The target is a DUF3717 domain-containing protein. The site is a largely helical surface, flanked by a loop, that mixes hydrophobic and charged side chains.

Target sequence: MSEISIHELEAAINFWRARSPSSGDELVLCKEASALSKPYALMIVQRQHTLSPDRLDGIAKLAWQSYVHLKNSL

Starting nanobody: EVKLVESGGGLVQPGGSLRLSCAASGFTVSSALWGWYRQTPGKQRDLVADIESRGSTDYGDSVKGRFTISRDNTKNTVYLQMNSLKPEDTAVYYCAALRFTDPTRLYWGQGTQVTVSS

Structure prediction before any mutation:
Amino acid sequence: MSEISIHELEAAINFWRARSPSSGDELVLCKEASALSKPYALMIVQRQHTLSPDRLDGIAKLAWQSYVHLKNSL
Amino acid sequence: EVKLVESGGGLVQPGGSLRLSCAASGFTVSSALWGWYRQTPGKQRDLVADIESRGSTDYGDSVKGRFTISRDNTKNTVYLQMNSLKPEDTAVYYCAALRFTDPTRLYWGQGTQVTVSS
Repeated sequence: MSEISIHELEAAINFWRARSPSSGDELVLCKEASALSKPYALMIVQRQHTLSPDRLDGIAKLAWQSYVHLKNSL
Repeated sequence: EVKLVESGGGLVQPGGSLRLSCAASGFTVSSALWGWYRQTPGKQRDLVADIESRGSTDYGDSVKGRFTISRDNTKNTVYLQMNSLKPEDTAVYYCAALRFTDPTRLYWGQGTQVTVSS
């Protein structure tokens, strides 16, 4: 099982935040970052360093998977 | 400067209700994740409820159906309505705001005690 580190999750959140144009599709990009922020916040609160991908819900899971795909397609 | 101020805690009998408030100052929050967490001595802080900038909410399993988180953006305030309170809900309740800054930061209030006892 590939665990997601807290640093990788933060990087995914920042990836989606950077893709939020000031004049455009900001709502969609806020959705991805916002969905990922929930498991991220809980990890900070409970001092957890890794997260199973199976713990991600629908929108957060899609945001994570898309991030990984786009990051690997450099 | 970011500041979170909780209020509304106290002593209540089982079956009673309380409403917690968390007022934020020092920032205008369009993309923050707001949350209520609770902690009993010797245990980790657990999620009670959160609400994201788009209005989507989540709840801890033990409070689902009894507690409601809401937000008033004009007052920069988040609320937790707690109904059907049980002794197991006794804890210090913390308001938190996750701000999407670089780096992302989580800010905490001082906490407010909720005690549910006969």

Numbering runs sequentially along each chain and follows no antibody scheme. All structures and binding effects here come from computation, not experiment.

At the start, the binder's CDR2 gathers acidic residues around target K38, its CDR3 lies against the helices, and its framework meets target V45 and Q46. Each design is built on the baseline, the best sequence so far, and compared with it.

The first design is D58E/L98Y/T101E. Binder D58 forms a salt bridge with target K38, L98 rests on target Y40 and A41, and T101 has no steady partner. Predicted engagement fades sharply, and no reliable binding mode emerges, so no one substitution can be blamed.

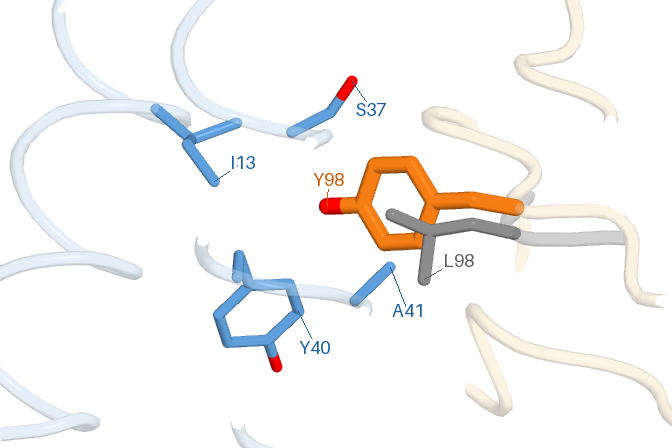
L98Y near target S37, Y40 and A41, with the old side chain gray, the new one orange and target residues blue. Each close-up shows one of several predicted models, with close polar atoms joined by dashes; the discussion ignores those that don't recur across predictions.

T57K/D58W/T101Q changes the same aspartate, the free T101, and T57, which grazes target K38. The modelled association is far weaker, with no dependable placement. Removing an acid and adding a lysine beside the target's lysine is plausibly unfavorable.

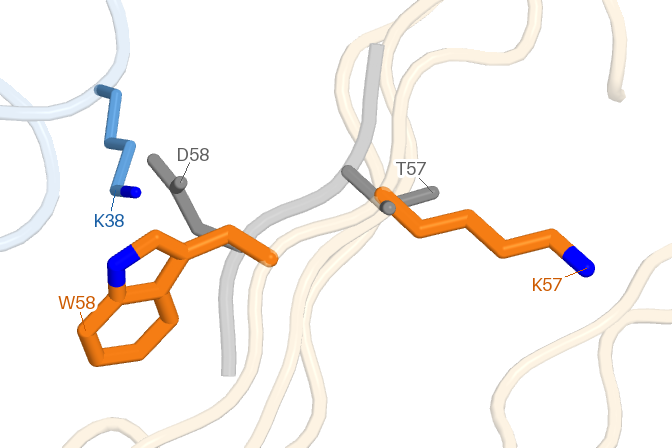
D58W and T57K beside target K38.

T57Q/T101L changes only those two loosely engaged threonines. The prediction is a worse binder. Q57 still grazes target K38, and L101 brushes target R17. Binder P103 gains a backbone hydrogen bond to target Y40 while F100 leaves target I13, so an unhelpful shift of CDR3 may be responsible.

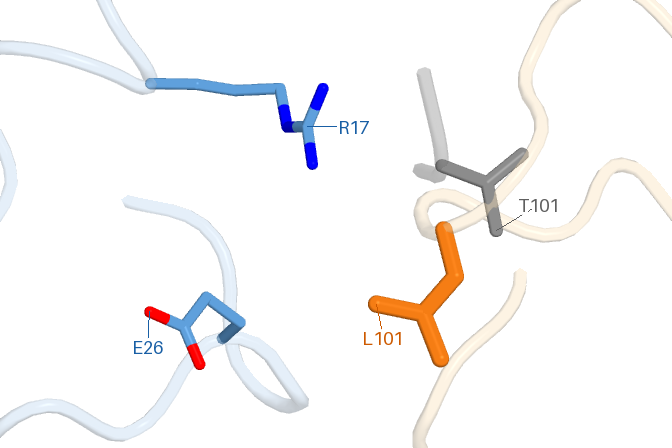
T101L near target R17 and E26.

In S53Q/L98Y/L106V, the original serine hydrogen-bonds to target S34, and the leucines cover target Y40, A41 and I44. The computed complex appears less stable than the baseline. Q53 bonds to the backbone of target L27 and L29, and Y98 adds target S37, but V106 hardly reaches target I44. Binder F100 and D46 also lose their hydrogen bonds to target R17 and Q46. These losses may outweigh the gains.

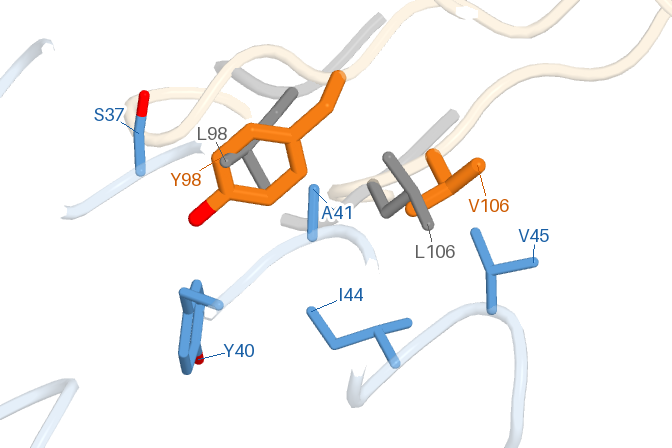
L98Y and L106V with target S37, Y40, A41 and I44.

Next is R54T/T101I/T104I. Binder R54 leans on target K31, T101 is unengaged, and T104 skims target E10 and Y40. Engagement is predicted to intensify, and this becomes the baseline. T54 has no steady contact, but I101 makes a backbone hydrogen bond to target R17, I104 packs against target I13, and binder E52 gains a salt bridge to target K38. Hydrophobic burial at 104 is a plausible contributor, though this design does not isolate it.

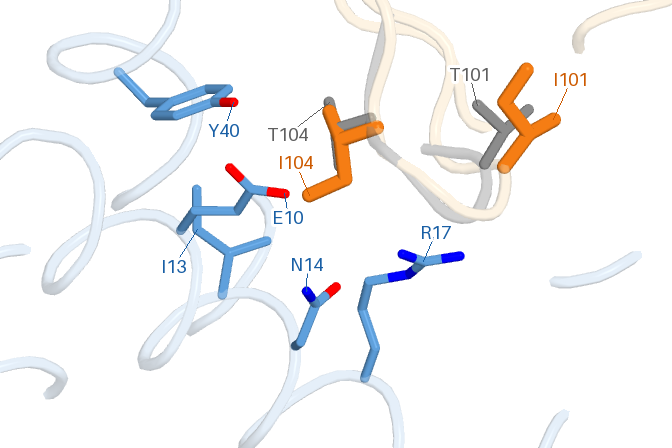
T104I and T101I with target I13, R17 and Y40.

D50E/L98W/I104H alters a salt bridge to target K38, a leucine on target S37 and Y40, and the new contact with target I13. The predicted association weakens greatly, and the model cannot place the binder with confidence. Crowding by the larger side chains is one possibility.

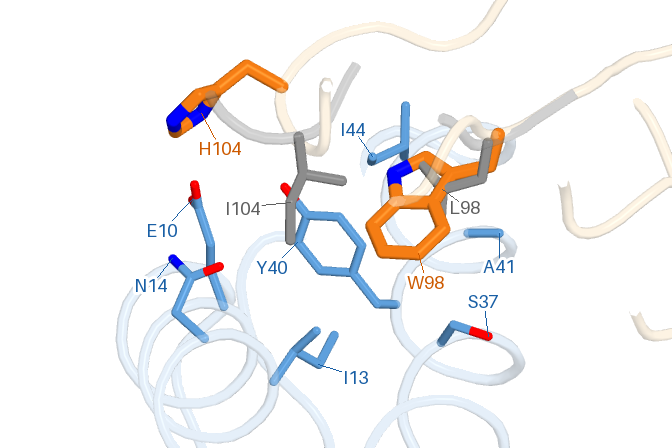
L98W and I104H near target I13, S37, Y40 and I44.

S53T adds a methyl group to a serine that now only brushes target L29 and S34. It gives a better predicted binder and is carried forward. T53 itself just skims target L27 and L29, which hardly explains the gain. Elsewhere, binder Y37 and I104 pick up target L42 and R17, while D46 loses its hydrogen bond to target Q46 and E52 its packing against target S34, suggesting a small reseating.

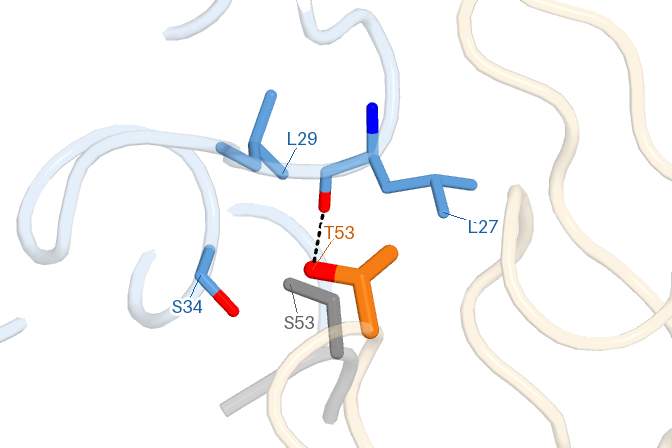
S53T beside target L27, L29 and S34.

E52D/T54R shortens a glutamate bonded to target S34 and K38 and restores arginine at the idle position 54. The modelled complex appears more stable and becomes the baseline. D52 keeps only packing against target K38, but R54 hydrogen-bonds to the backbone of target L29 and lies along C30, K31 and S34. Binder S56 adds a backbone hydrogen bond to target K38. The shorter acid may let the arginine settle in more fully than it does at the start.

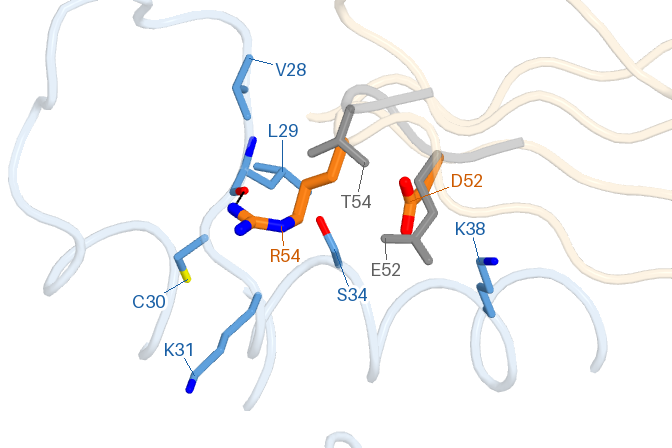
T54R and E52D with target L29, C30, K31, S34 and K38.

In L33D/T53R/L98Y, the old L33 covers target S37 and K38, T53 now bonds to the backbone of target L29, and L98 touches target Y40. Predicted engagement fades steeply, leaving no trustworthy arrangement. An earlier design still docks with Y98, so suspicion falls more on burying a charge at 33 or crowding 53.

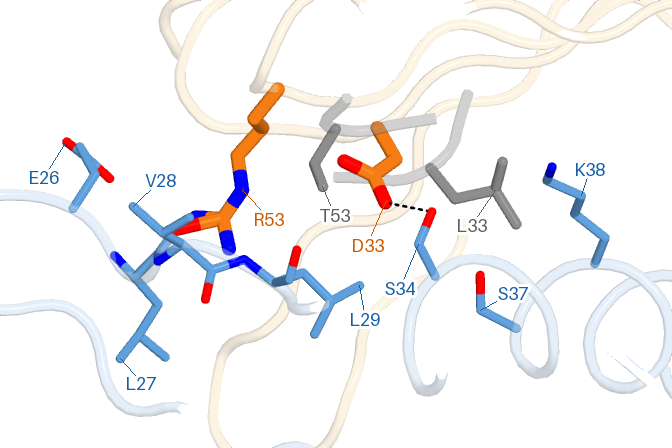
T53R and L33D near target L27, L29, S37 and K38.

D52N/R54G/I101D neutralizes the acid against target K38, removes the arginine lying along the target loop, and changes the residue bonded to target R17. Relative to the baseline, the computed association weakens. N52 packs against target S34 and K38 and D101 keeps the backbone bond, but G54 has no steady partner, and binder T53 switches from target L29 to S34. Losing hold of the loop is the likeliest cost.

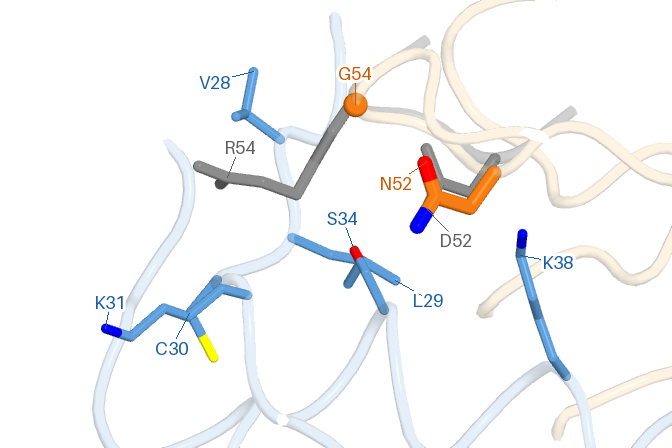
R54G and D52N with target L29, K31, S34 and K38.

L33S/I101Y replaces the leucine over target S37 and K38 and the isoleucine bonded to target R17. The prediction is a much worse binder. S33 hydrogen-bonds to target S37, and Y101 retains the backbone bond. A small polar group probably cannot replace leucine's cover of the target lysine, although the tyrosine may also contribute.

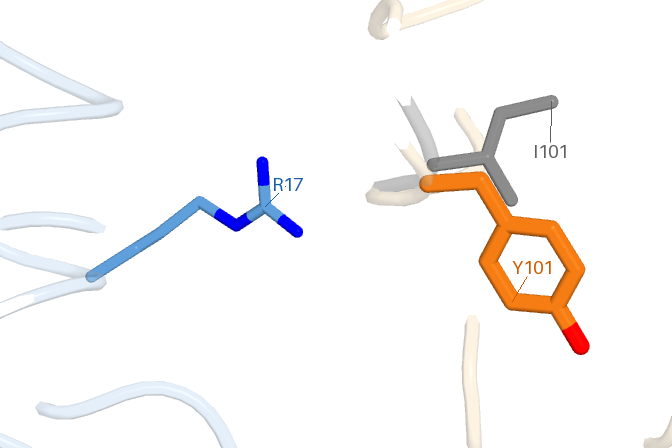
I101Y beside target R17.

F100L/I101D changes both residues whose backbones bond to target R17; the phenylalanine also nestles against target R17, L29 and S37. The modelled complex appears far less stable. L100 keeps its hydrogen bond but no longer packs against target R17, and D101 merely grazes target R17 and L27. A flat ring may suit the arginine in a way that a nearby acid cannot make up for.

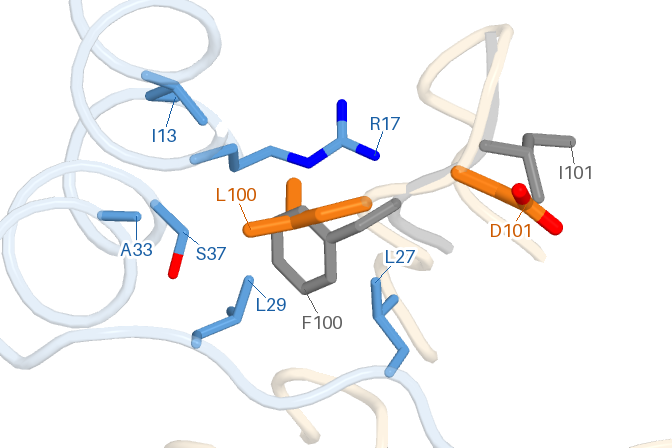
F100L and I101D with target R17, L27, L29 and S37.

D52Y/T53I/D58Y replaces two acids at target K38 and the threonine bonded to target L29. Engagement is expected to fade severely, and no convincing complex forms. The tyrosines probably crowd the lysine while depriving it of countercharge.

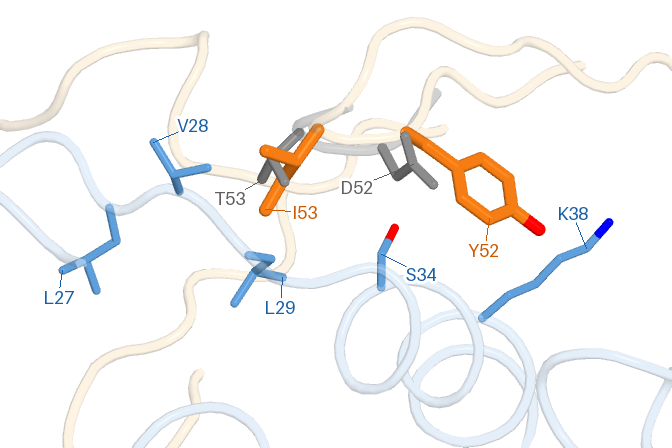
D52Y and T53I near target L29, S34 and K38.

In D52Q/T57Q, the old aspartate packs against target K38 and the threonine grazes it. The predicted association is much weaker. Q52 touches target K38 and bonds to S34, while Q57 has no steady contact. Binder R54 loses target S34, and S56 its bond to target K38, supporting the idea that a longer side chain at 52 displaces its neighbors.

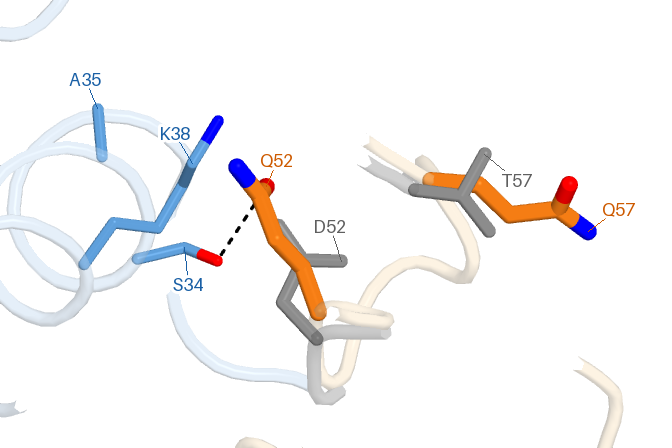
D52Q and T57Q with target S34, A35 and K38.

I104S changes only the isoleucine seated on target I13 and Y40. It yields a far worse predicted binder. Serine scarcely reaches target E10 and Y40, and binder I101 loses its bond to target R17. This isolates position 104 and suggests that its hydrophobic bulk also steadies the adjoining backbone.

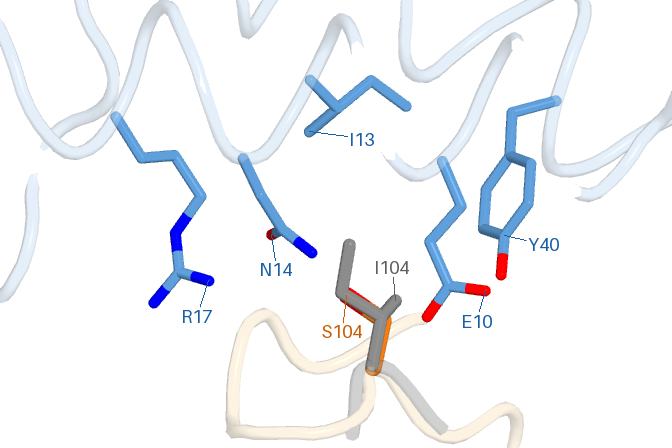
I104S with target E10, I13, R17 and Y40.

D50K/F100Y/L106D alters a salt bridge to target K38, the ring against target R17, L29 and S37, and the leucine on target I44. The computed complex appears far less stable, with no reliable orientation. Lysine facing lysine and an acid facing a hydrophobic patch are both plausible causes, so the tyrosine cannot be judged separately.

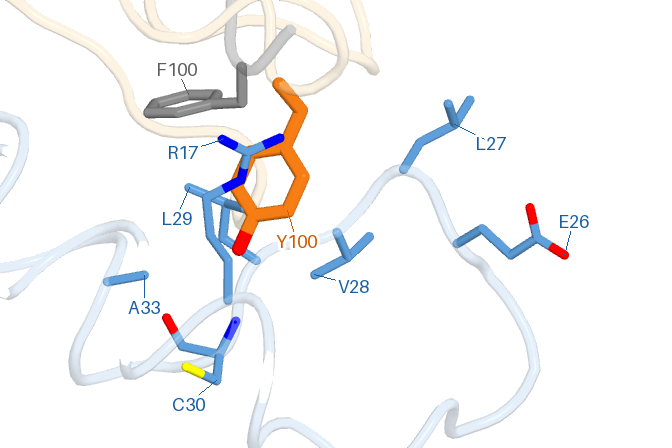
F100Y, laid onto the earlier design's pose, near target R17, L27 and L29.

T57Y/F100D/I104L changes the threonine skimming target K38, that same ring, and the isoleucine on target I13 and Y40. Predicted engagement fades sharply. Y57 remains peripheral, and L104 keeps both partners and adds target E10, but D100 retains only target L29. Binder T53 and R54 lose contacts too. Exchanging the ring for a charge seems the main liability.

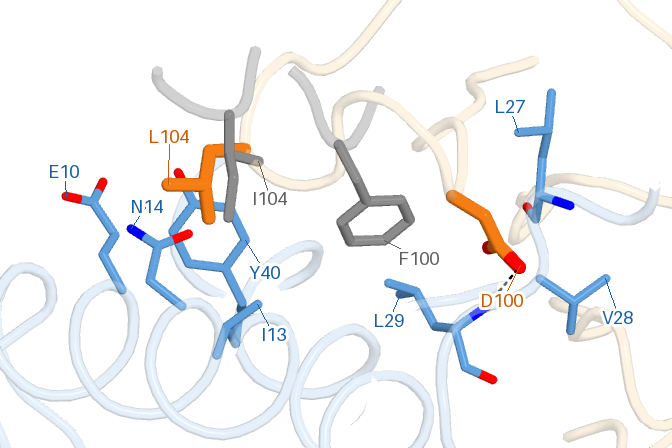
I104L and F100D with target E10, I13, L29 and Y40.

The best design overall carries E52D/S53T/T101I/T104I, with R54 restored. It is predicted to bind far better than the start, through a confidently modelled interface.

Final sequence: EVKLVESGGGLVQPGGSLRLSCAASGFTVSSALWGWYRQTPGKQRDLVADIDTRGSTDYGDSVKGRFTISRDNTKNTVYLQMNSLKPEDTAVYYCAALRFIDPIRLYWGQGTQVTVSS

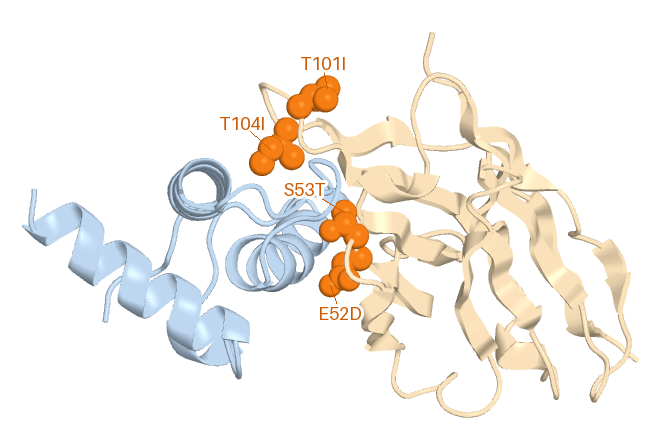
The final complex, with the target pale blue, the binder pale orange and side chains that differ from the start as orange spheres.

The predictions favor a binder that surrounds target K38 with short acids: D50 and D58 for salt bridges and a compact D52 alongside, with L33 providing hydrophobic cover. They favor T53 and R54 for hydrogen bonding to the target loop at L29. In CDR3 they favor aromatic F100 against target R17, backbone bonds to that arginine from 100 and 101, and a hydrophobic side chain at 104 on target I13 and Y40. Binder L98 and L106 extend this patch over target Y40 and I44, and the unvaried framework holds target V45 and Q46.

Only the preferences at binder positions 53 and 104 rest on single substitutions; the others are inferred from combinations. With that caution, the predictions argue against replacing D50 or D58, even with glutamate, against enlarging 52 or 98, and against small polar or charged side chains at 33, 100, 104 and 106.